Nanobody design against bacterial glycine cleavage system protein H

Target sequence: MSNIEQYVEIEDCWVGQCGQEFYVGLLPSTIEKIGNVTFVDRIPIGKILSKGAIIGILETSKLGDWPLKSPVNALVLAFNDKLNKNPALCIACDMDENWIVKCRVQGISVISDLGEARTR

Starting nanobody, numbered sequentially along the chain: QVQLQESGGGLVQPGGSLRLSCAASGRIGSDDTMSWFRQAPGKEREFVATANWDGSRIFYADSVQGRFTVSRDNAKNTVYLQMNSLKPEDTAVYYCAILIDGRGGRWAEYWGQGTQVTVSS

Co-folded model of the target and the binder:
């Protein structure tokens, strides 16, 4: 169903588009910085995120409890529930598996409005 | 604890209008959010509209943009969804949800039981 083909890099995150919805996950450089992830707290549907505000807290091997900050102004539409059982998925290299939240980005309908689009 | 009661659903012809209400009991802060979702038979629940309580941040699904409007009445602790230009594809059970945004990454979610909207000629 979801098939992310393009993404932008914003701060610690990649932001990818699938249809009218956007996915947010950790960049490889961020993963290098924080190390392994042992816990990702569930982020509720309906949370309104301001750019720079804390999305949630990750328990990480290199930095301890690490606050993940939102790369966008957005509404959370879904949390990746696979992270409940396997938080290490968020540091995997597959964007179809490692995303943390799915969201609607405020005022944005195409990925190129967020920044320079990259191909996966 | 917050309890939610949706009302205002019903049967309406295409092109018609309905206003849904979601009355909340309990304390709701300015940064808390109220959302509308809907679920048609055999389909996944989908986002319709969301606003924070003070109304400064409002989101609509593309399928309803320009036709649906969220508003609120602080005195009644109630959020409304005005649905205009209704289409058969708007037929669904509509759910109200409130997210009480705590501090430090803590939240509480509350959901109503739903109200049926049917758009049929």
């Amino acid at each position: 169903m979801s098939n992310i083909e393009q993404y932008v890099e914003i701060e610690d995150c990649w932001v990818g588009q699938c249809g009218q919805e956007f996915y947010v996950g950790l960049l490889p450089s961020t993963i290098e910085k924080i190390g392994n992830v042992t816990f990702v707290d569930r982020i509720p549907i309906g949370k309104i995120l301001s750019k720079g505000a804390i999305i949630g807290i990750l328990e990480t091997s290199k930095l301890g409890d690490w606050p993940l900050k939102s790369p966008v102004n957005a509404l959370v539409l879904a949390f990746n529930d696979k992270l409940n059982k396997n938080p290490a998925l968020c540091i995997a290299c597959d964007m179809d598996e490692n995303w943390i939240v799915k969201c609607r980005v405020q005022g944005i309908s195409v990925i190129s409005d967020l920044g320079e689009a990259r191909t996966r | 604890q917050v309890q939610l009661q949706e009302s205002g659903g019903g049967l309406v012809q295409p092109g018609g209008s309905l206003r849904l209400s979601c009355a909340a009991s309990g304390r709701i802060g300015s940064d808390d959010t109220m959302s509308w979702f809907r679920q048609a038979p055999g389909k996944e629940r989908e986002f319709v509209a969301t606003a924070n309580w003070d109304g400064s941040r409002i989101f609509y699904a593309d399928s309803v943009q320009g036709r649906f409007t969220v508003s609120r009445d602080n005195a009644k602790n109630t959020v409304y969804l005005q649905m205009n230009s209704l289409k058969p594809e708007d037929t669904a059970v509509y759910y109200c949800a409130i997210l009480i945004d705590g501090r430090g990454g803590r939240w509480a979610e509350y959901w109503g039981q739903g109200t049926q909207v049917t758009v049929s000629s």

All structures and effects on binding described here are computed predictions, not measurements.

1. What do T33S in the binder's CDR1 and D101H in CDR3 do together? Result: The pair ranks worse. Thr33 hydrogen-bonds to the backbone of target Gly46 and rests against target Ile48, while Asp101 forms a salt bridge with target Lys47. The variant cannot be placed reliably, so either the lost methyl group or the lost charge could be responsible.

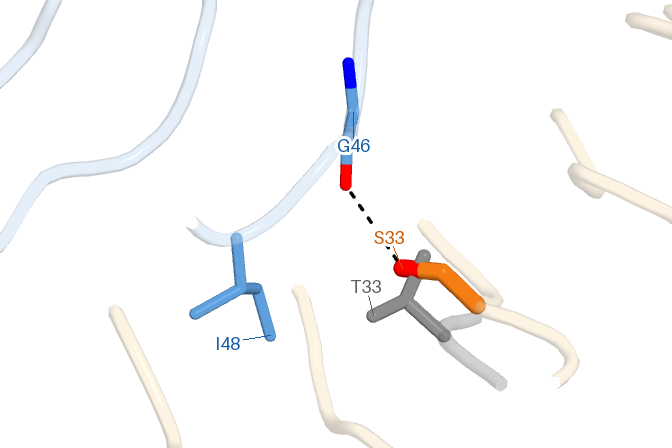
T33S beside target Gly46 and Ile48, with the old side chain gray, the new one orange and target residues blue. Here and below, any dashes link polar atoms that lie close in one sampled model; a bond that most other predictions lack is treated as absent in the text.

2. How does R57L in CDR2 fare? Result: Predicted affinity increases, and this becomes the working design. Arg57 touches target Ile48 and hydrogen-bonds to target Ser50, Gln106 and the Leu49 backbone. Leucine gives up those bonds and lies against target Ile48, Asn73 and Gln106, suggesting that compact nonpolar packing suits this patch.

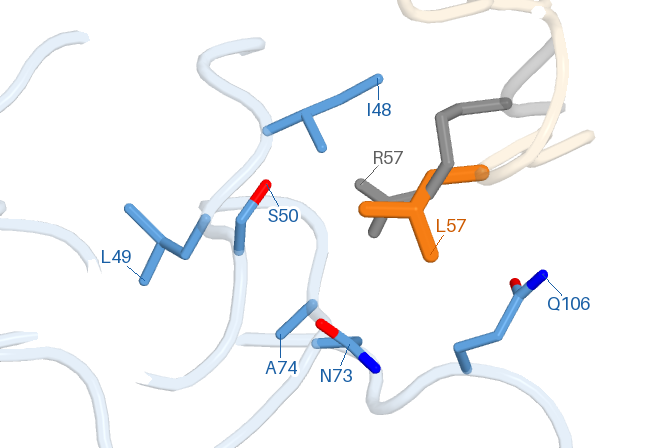
R57L with target Ile48, Leu49, Ser50, Asn73 and Gln106.

3. What follows from A51I and I58L in CDR2? Result: They are expected to reduce affinity and are dropped. Before and after, position 51 only grazes target Ile48, and position 58 target Gln106. Binder Glu109 loses contact with target Pro44, but the edited residues' own contacts offer no explanation.

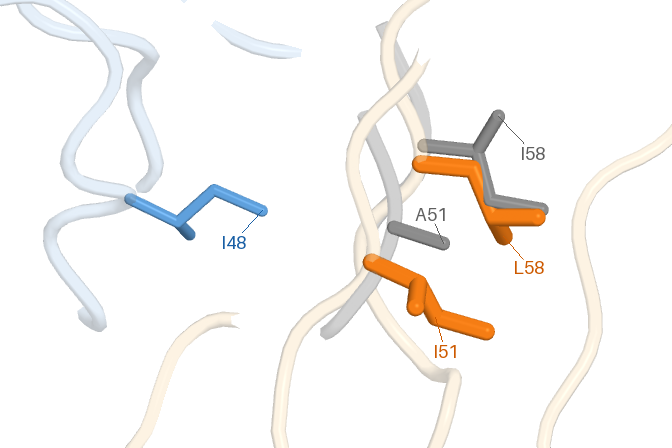
A51I and I58L near target Ile48.

4. What happens when T33I is paired with E109D in CDR3? Result: Predicted affinity decreases. Thr33 sits against target Ile48 and Glu109 against target Pro44, whereas the variant has no dependable modelled position. Removing the hydroxyl or shortening the acidic side chain could each matter.

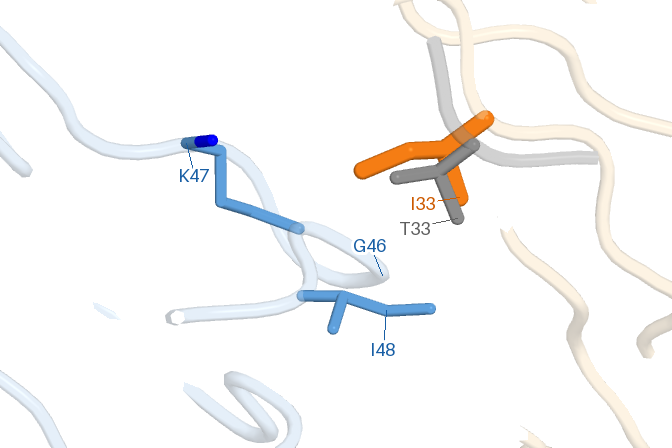
T33I beside target Gly46, Lys47 and Ile48.

5. How does the polar edit L57N compare? Result: It ranks worse, so leucine stays. Asparagine keeps contact with target Ile48 and hydrogen-bonds to target Gln106, but loses the packing against target Asn73. As with arginine, polar bonding seems a poor substitute for leucine's fit.

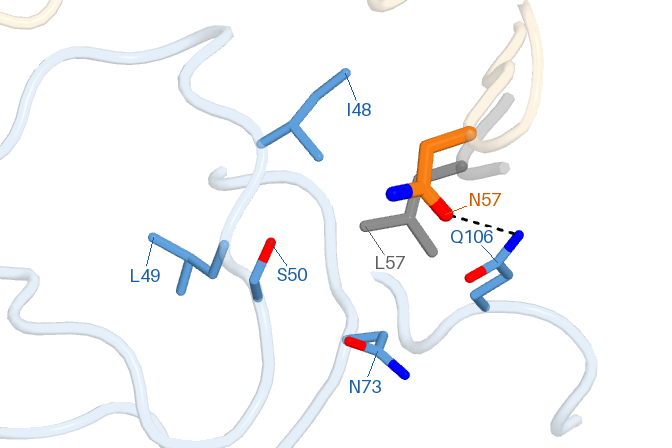
L57N with target Ile48, Asn73 and Gln106.

6. What does N52V do in CDR2? Result: The edit is expected to reduce affinity and is set aside. Asn52 hardly reaches target Ile48; valine settles against it, and binder Thr50 gains contact with target Leu75. This added packing does not explain the decline.

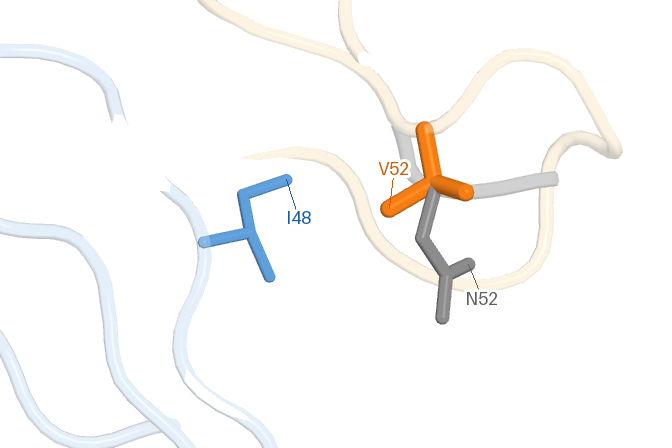
N52V near target Ile48.

7. What about I58N together with L99N in CDR3? Result: The ranking is about the same, and neither edit is kept. Position 58 still only brushes target Gln106. Leu99 touches target Pro44 and Lys47, while asparagine retains only Pro44. New contacts may compensate: binder Asp31 and Thr33 engage target Lys47, and binder Asn52 meets target Ile48.

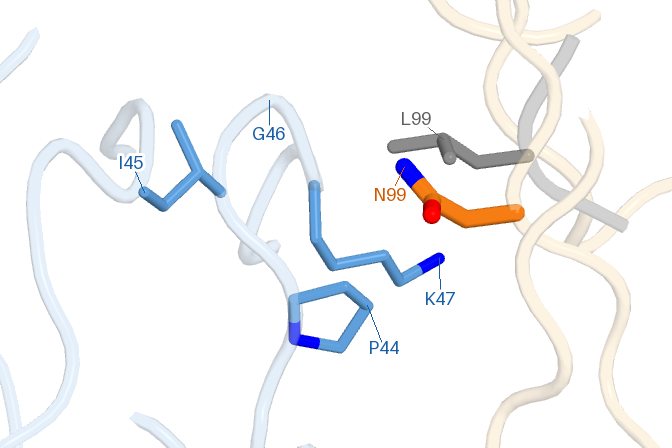
L99N beside target Pro44 through Lys47.

8. Does D31Q in CDR1 make a difference? Result: Predicted affinity is essentially unchanged, so Asp31 stays. Aspartate barely meets target Lys47, while glutamine bonds to it through the binder backbone, which needs no particular side chain. Meanwhile, binder Phe59 loses contact with target Arg104.

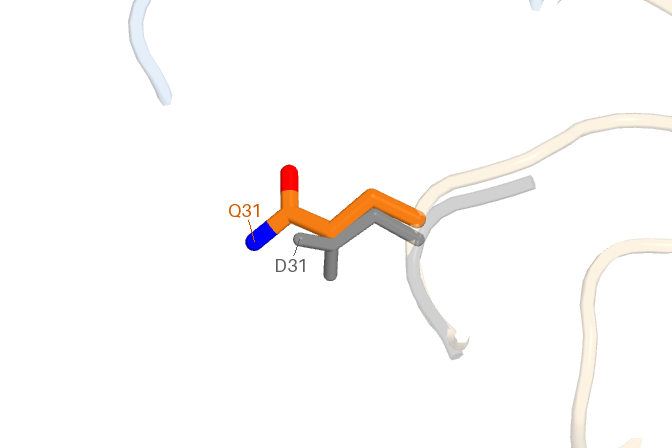
D31Q, with no target residue close enough to draw.

9. What is the effect of I100T in CDR3? Result: It is expected to enhance affinity and joins the working design. Neither side chain touches the target consistently. However, binder Asp31 gains a backbone hydrogen bond to target Lys47, and Thr33 now packs against that lysine and bonds to the target Ile48 backbone. The benefit may come indirectly, through how the loops sit.

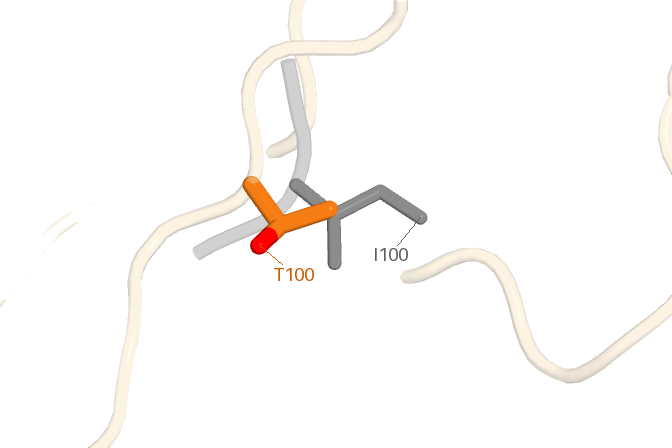
I100T, with no target residue close enough to draw.

10. How does T50I in CDR2 fare? Result: Predicted affinity decreases sharply, and threonine stays. Thr50 touches target Ile48, and isoleucine also reaches target Leu75. Yet binder Thr33 loses its hydrogen bond and packing with target Lys47, and binder Ser35 its bond to the target Gly46 backbone. The extra bulk may push these neighbors out of place.

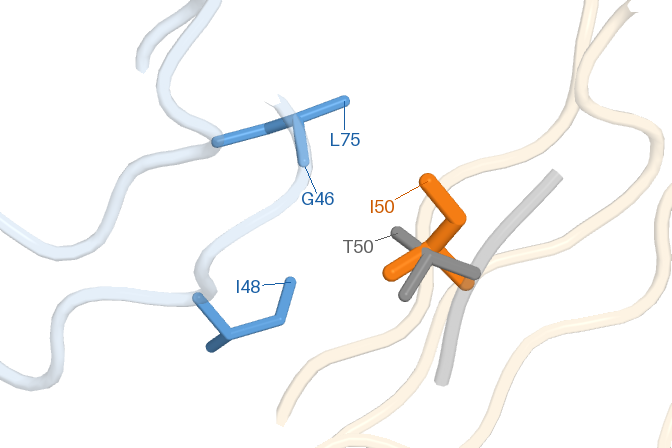
T50I with target Gly46, Ile48 and Leu75.

11. What do G29F in CDR1 and G105N in CDR3 do together? Result: The pair ranks better, and both enter the working design. Gly105 skims target Asp41, Gly56 and Ile57, but neither new residue makes a lasting contact. Binder Phe47 gains packing on target Gly46, while binder Asn52 leaves target Ile48 and binder Arg106 leaves target Asp41. Replacing flexible glycines may restrain the loops, though neither edit can be credited alone.

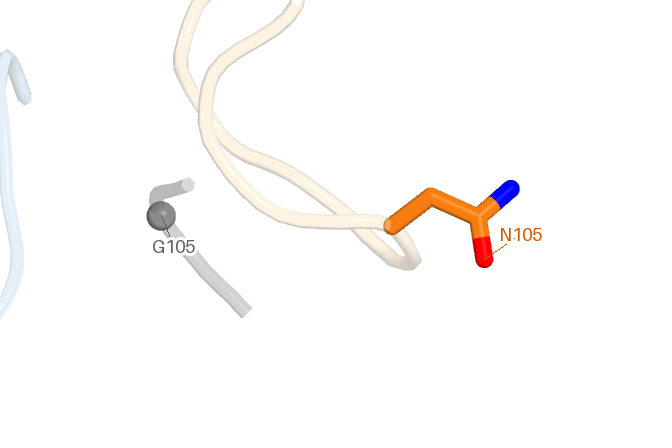
G105N, with the old binder laid onto the new pose and no target residue close enough to draw.

12. What happens with the long, flexible side chain of T50M? Result: It ranks far worse and is dropped. Thr50 rests on target Ile48, but methionine yields no trustworthy binding arrangement. Together with step 10, this suggests little room for a larger nonpolar residue.

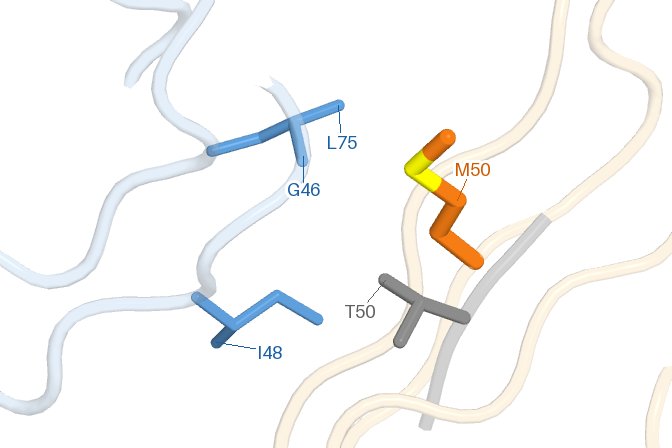
T50M with target Gly46, Ile48 and Leu75.

13. What does an aromatic ring, T33W, bring? Result: A large decrease in predicted affinity, so Thr33 stays. Threonine packs against target Lys47 and Ile48 and hydrogen-bonds to both, the latter through its backbone. The tryptophan variant cannot be positioned confidently; its ring is probably too bulky for this close polar fit.

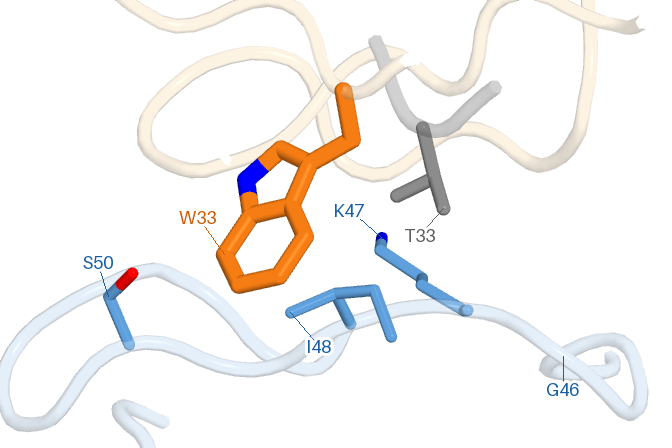
T33W with target Gly46, Lys47, Ile48 and Ser50.

14. What does adding a hydroxyl through F59Y do in CDR2? Result: It is expected to reduce affinity greatly and is not kept. Both rings contact target Ile48, Ala74, Leu75 and Gln106, and tyrosine adds a hydrogen bond to the Ala74 backbone. Binder Thr50 gains a bond to target Gly46, while binder Ser56 loses one to target Gln106. Burying the hydroxyl may be costly, but the contacts do not account for so large a drop.

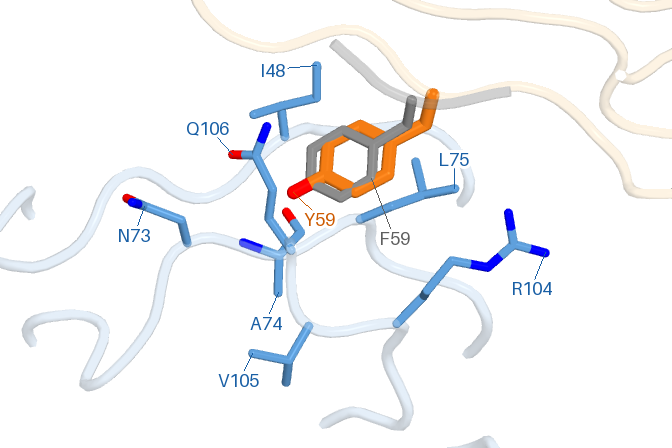
F59Y with target Ile48, Ala74, Leu75 and Gln106.

15. How does L57V compare? Result: Valine ranks far worse, and leucine remains. Both touch target Ile48, Asn73 and Gln106. Binder Asn52 and Phe59 gain contacts, while binder Phe47 loses target Gly46. These shifts do not clearly explain the result, though the shorter, beta-branched valine may fill the site less well.

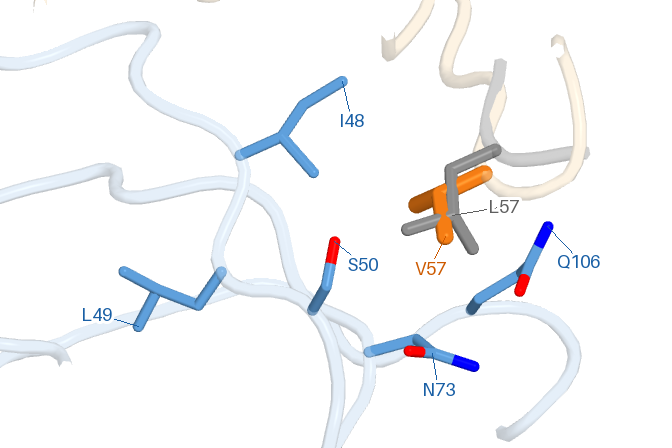
L57V with target Ile48, Asn73 and Gln106.

16. What comes of F59R combined with W107Y in CDR3? Result: Predicted affinity decreases steeply, and both are dropped. Phe59 covers the patch around target Ile48 and Leu75. Trp107 spans target Asp41, Ile43, Pro44, Lys47 and Ile55 and bonds to the target Arg42 backbone. No reliable complex emerges for the variant, and either the new charge or the smaller ring could be the cause.

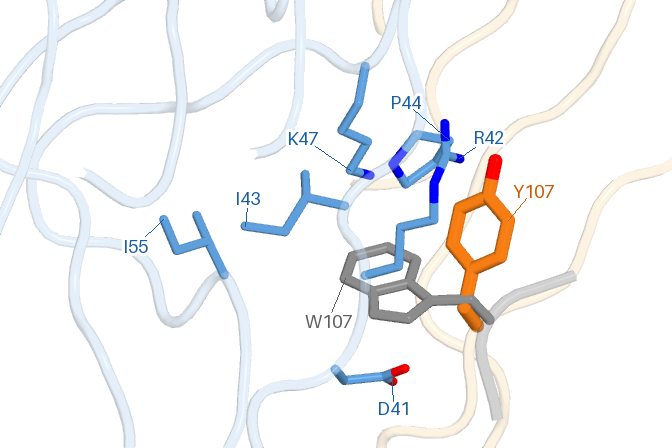
W107Y with target Asp41 through Pro44, Lys47 and Ile55, the variant laid onto the earlier design's pose.

The best design comes from step 11 and carries G29F, R57L, I100T and G105N. It ranks far better than the start, and its predicted interface is moderately confident.

Final sequence: QVQLQESGGGLVQPGGSLRLSCAASGRIFSDDTMSWFRQAPGKEREFVATANWDGSLIFYADSVQGRFTVSRDNAKNTVYLQMNSLKPEDTAVYYCAILTDGRGNRWAEYWGQGTQVTVSS

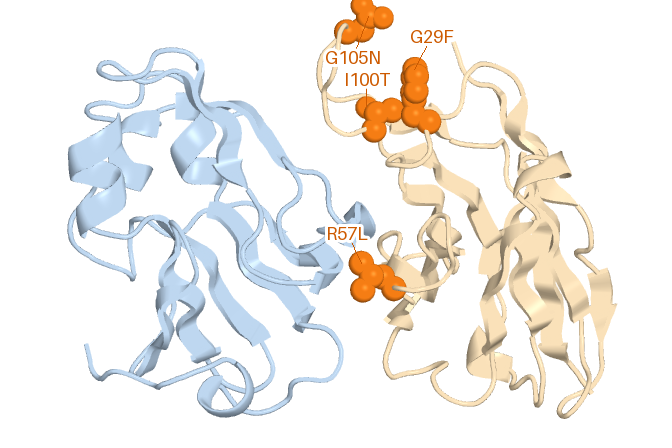
The final complex, with the target pale blue, the binder pale orange and side chains that differ from the start as orange spheres.

The predictions favor a binder centered on target Gly46, Lys47 and Ile48, met by small hydroxyl-bearing residues: Thr33, Ser35 and Thr50. Beside these, they favor nonpolar cover from binder Leu57 over target Ile48, Asn73 and Gln106, and from Phe59 over target Ile48, Ala74 and Leu75. Binder Trp107 supplies a broad aromatic surface around target Pro44, framework Phe47 meets target Gly46 and Leu75, and framework Asp62 pairs with target Arg104, although none of these is tested alone. Away from direct contact, Thr100 and the combination of Phe29 and Asn105 are preferred.

The predictions argue against tryptophan at binder position 33, larger nonpolar residues at 50, valine at 52, polar or shorter replacements for Leu57, and a hydroxyl on Phe59. On this surface, an added contact or hydrogen bond does not by itself raise predicted affinity.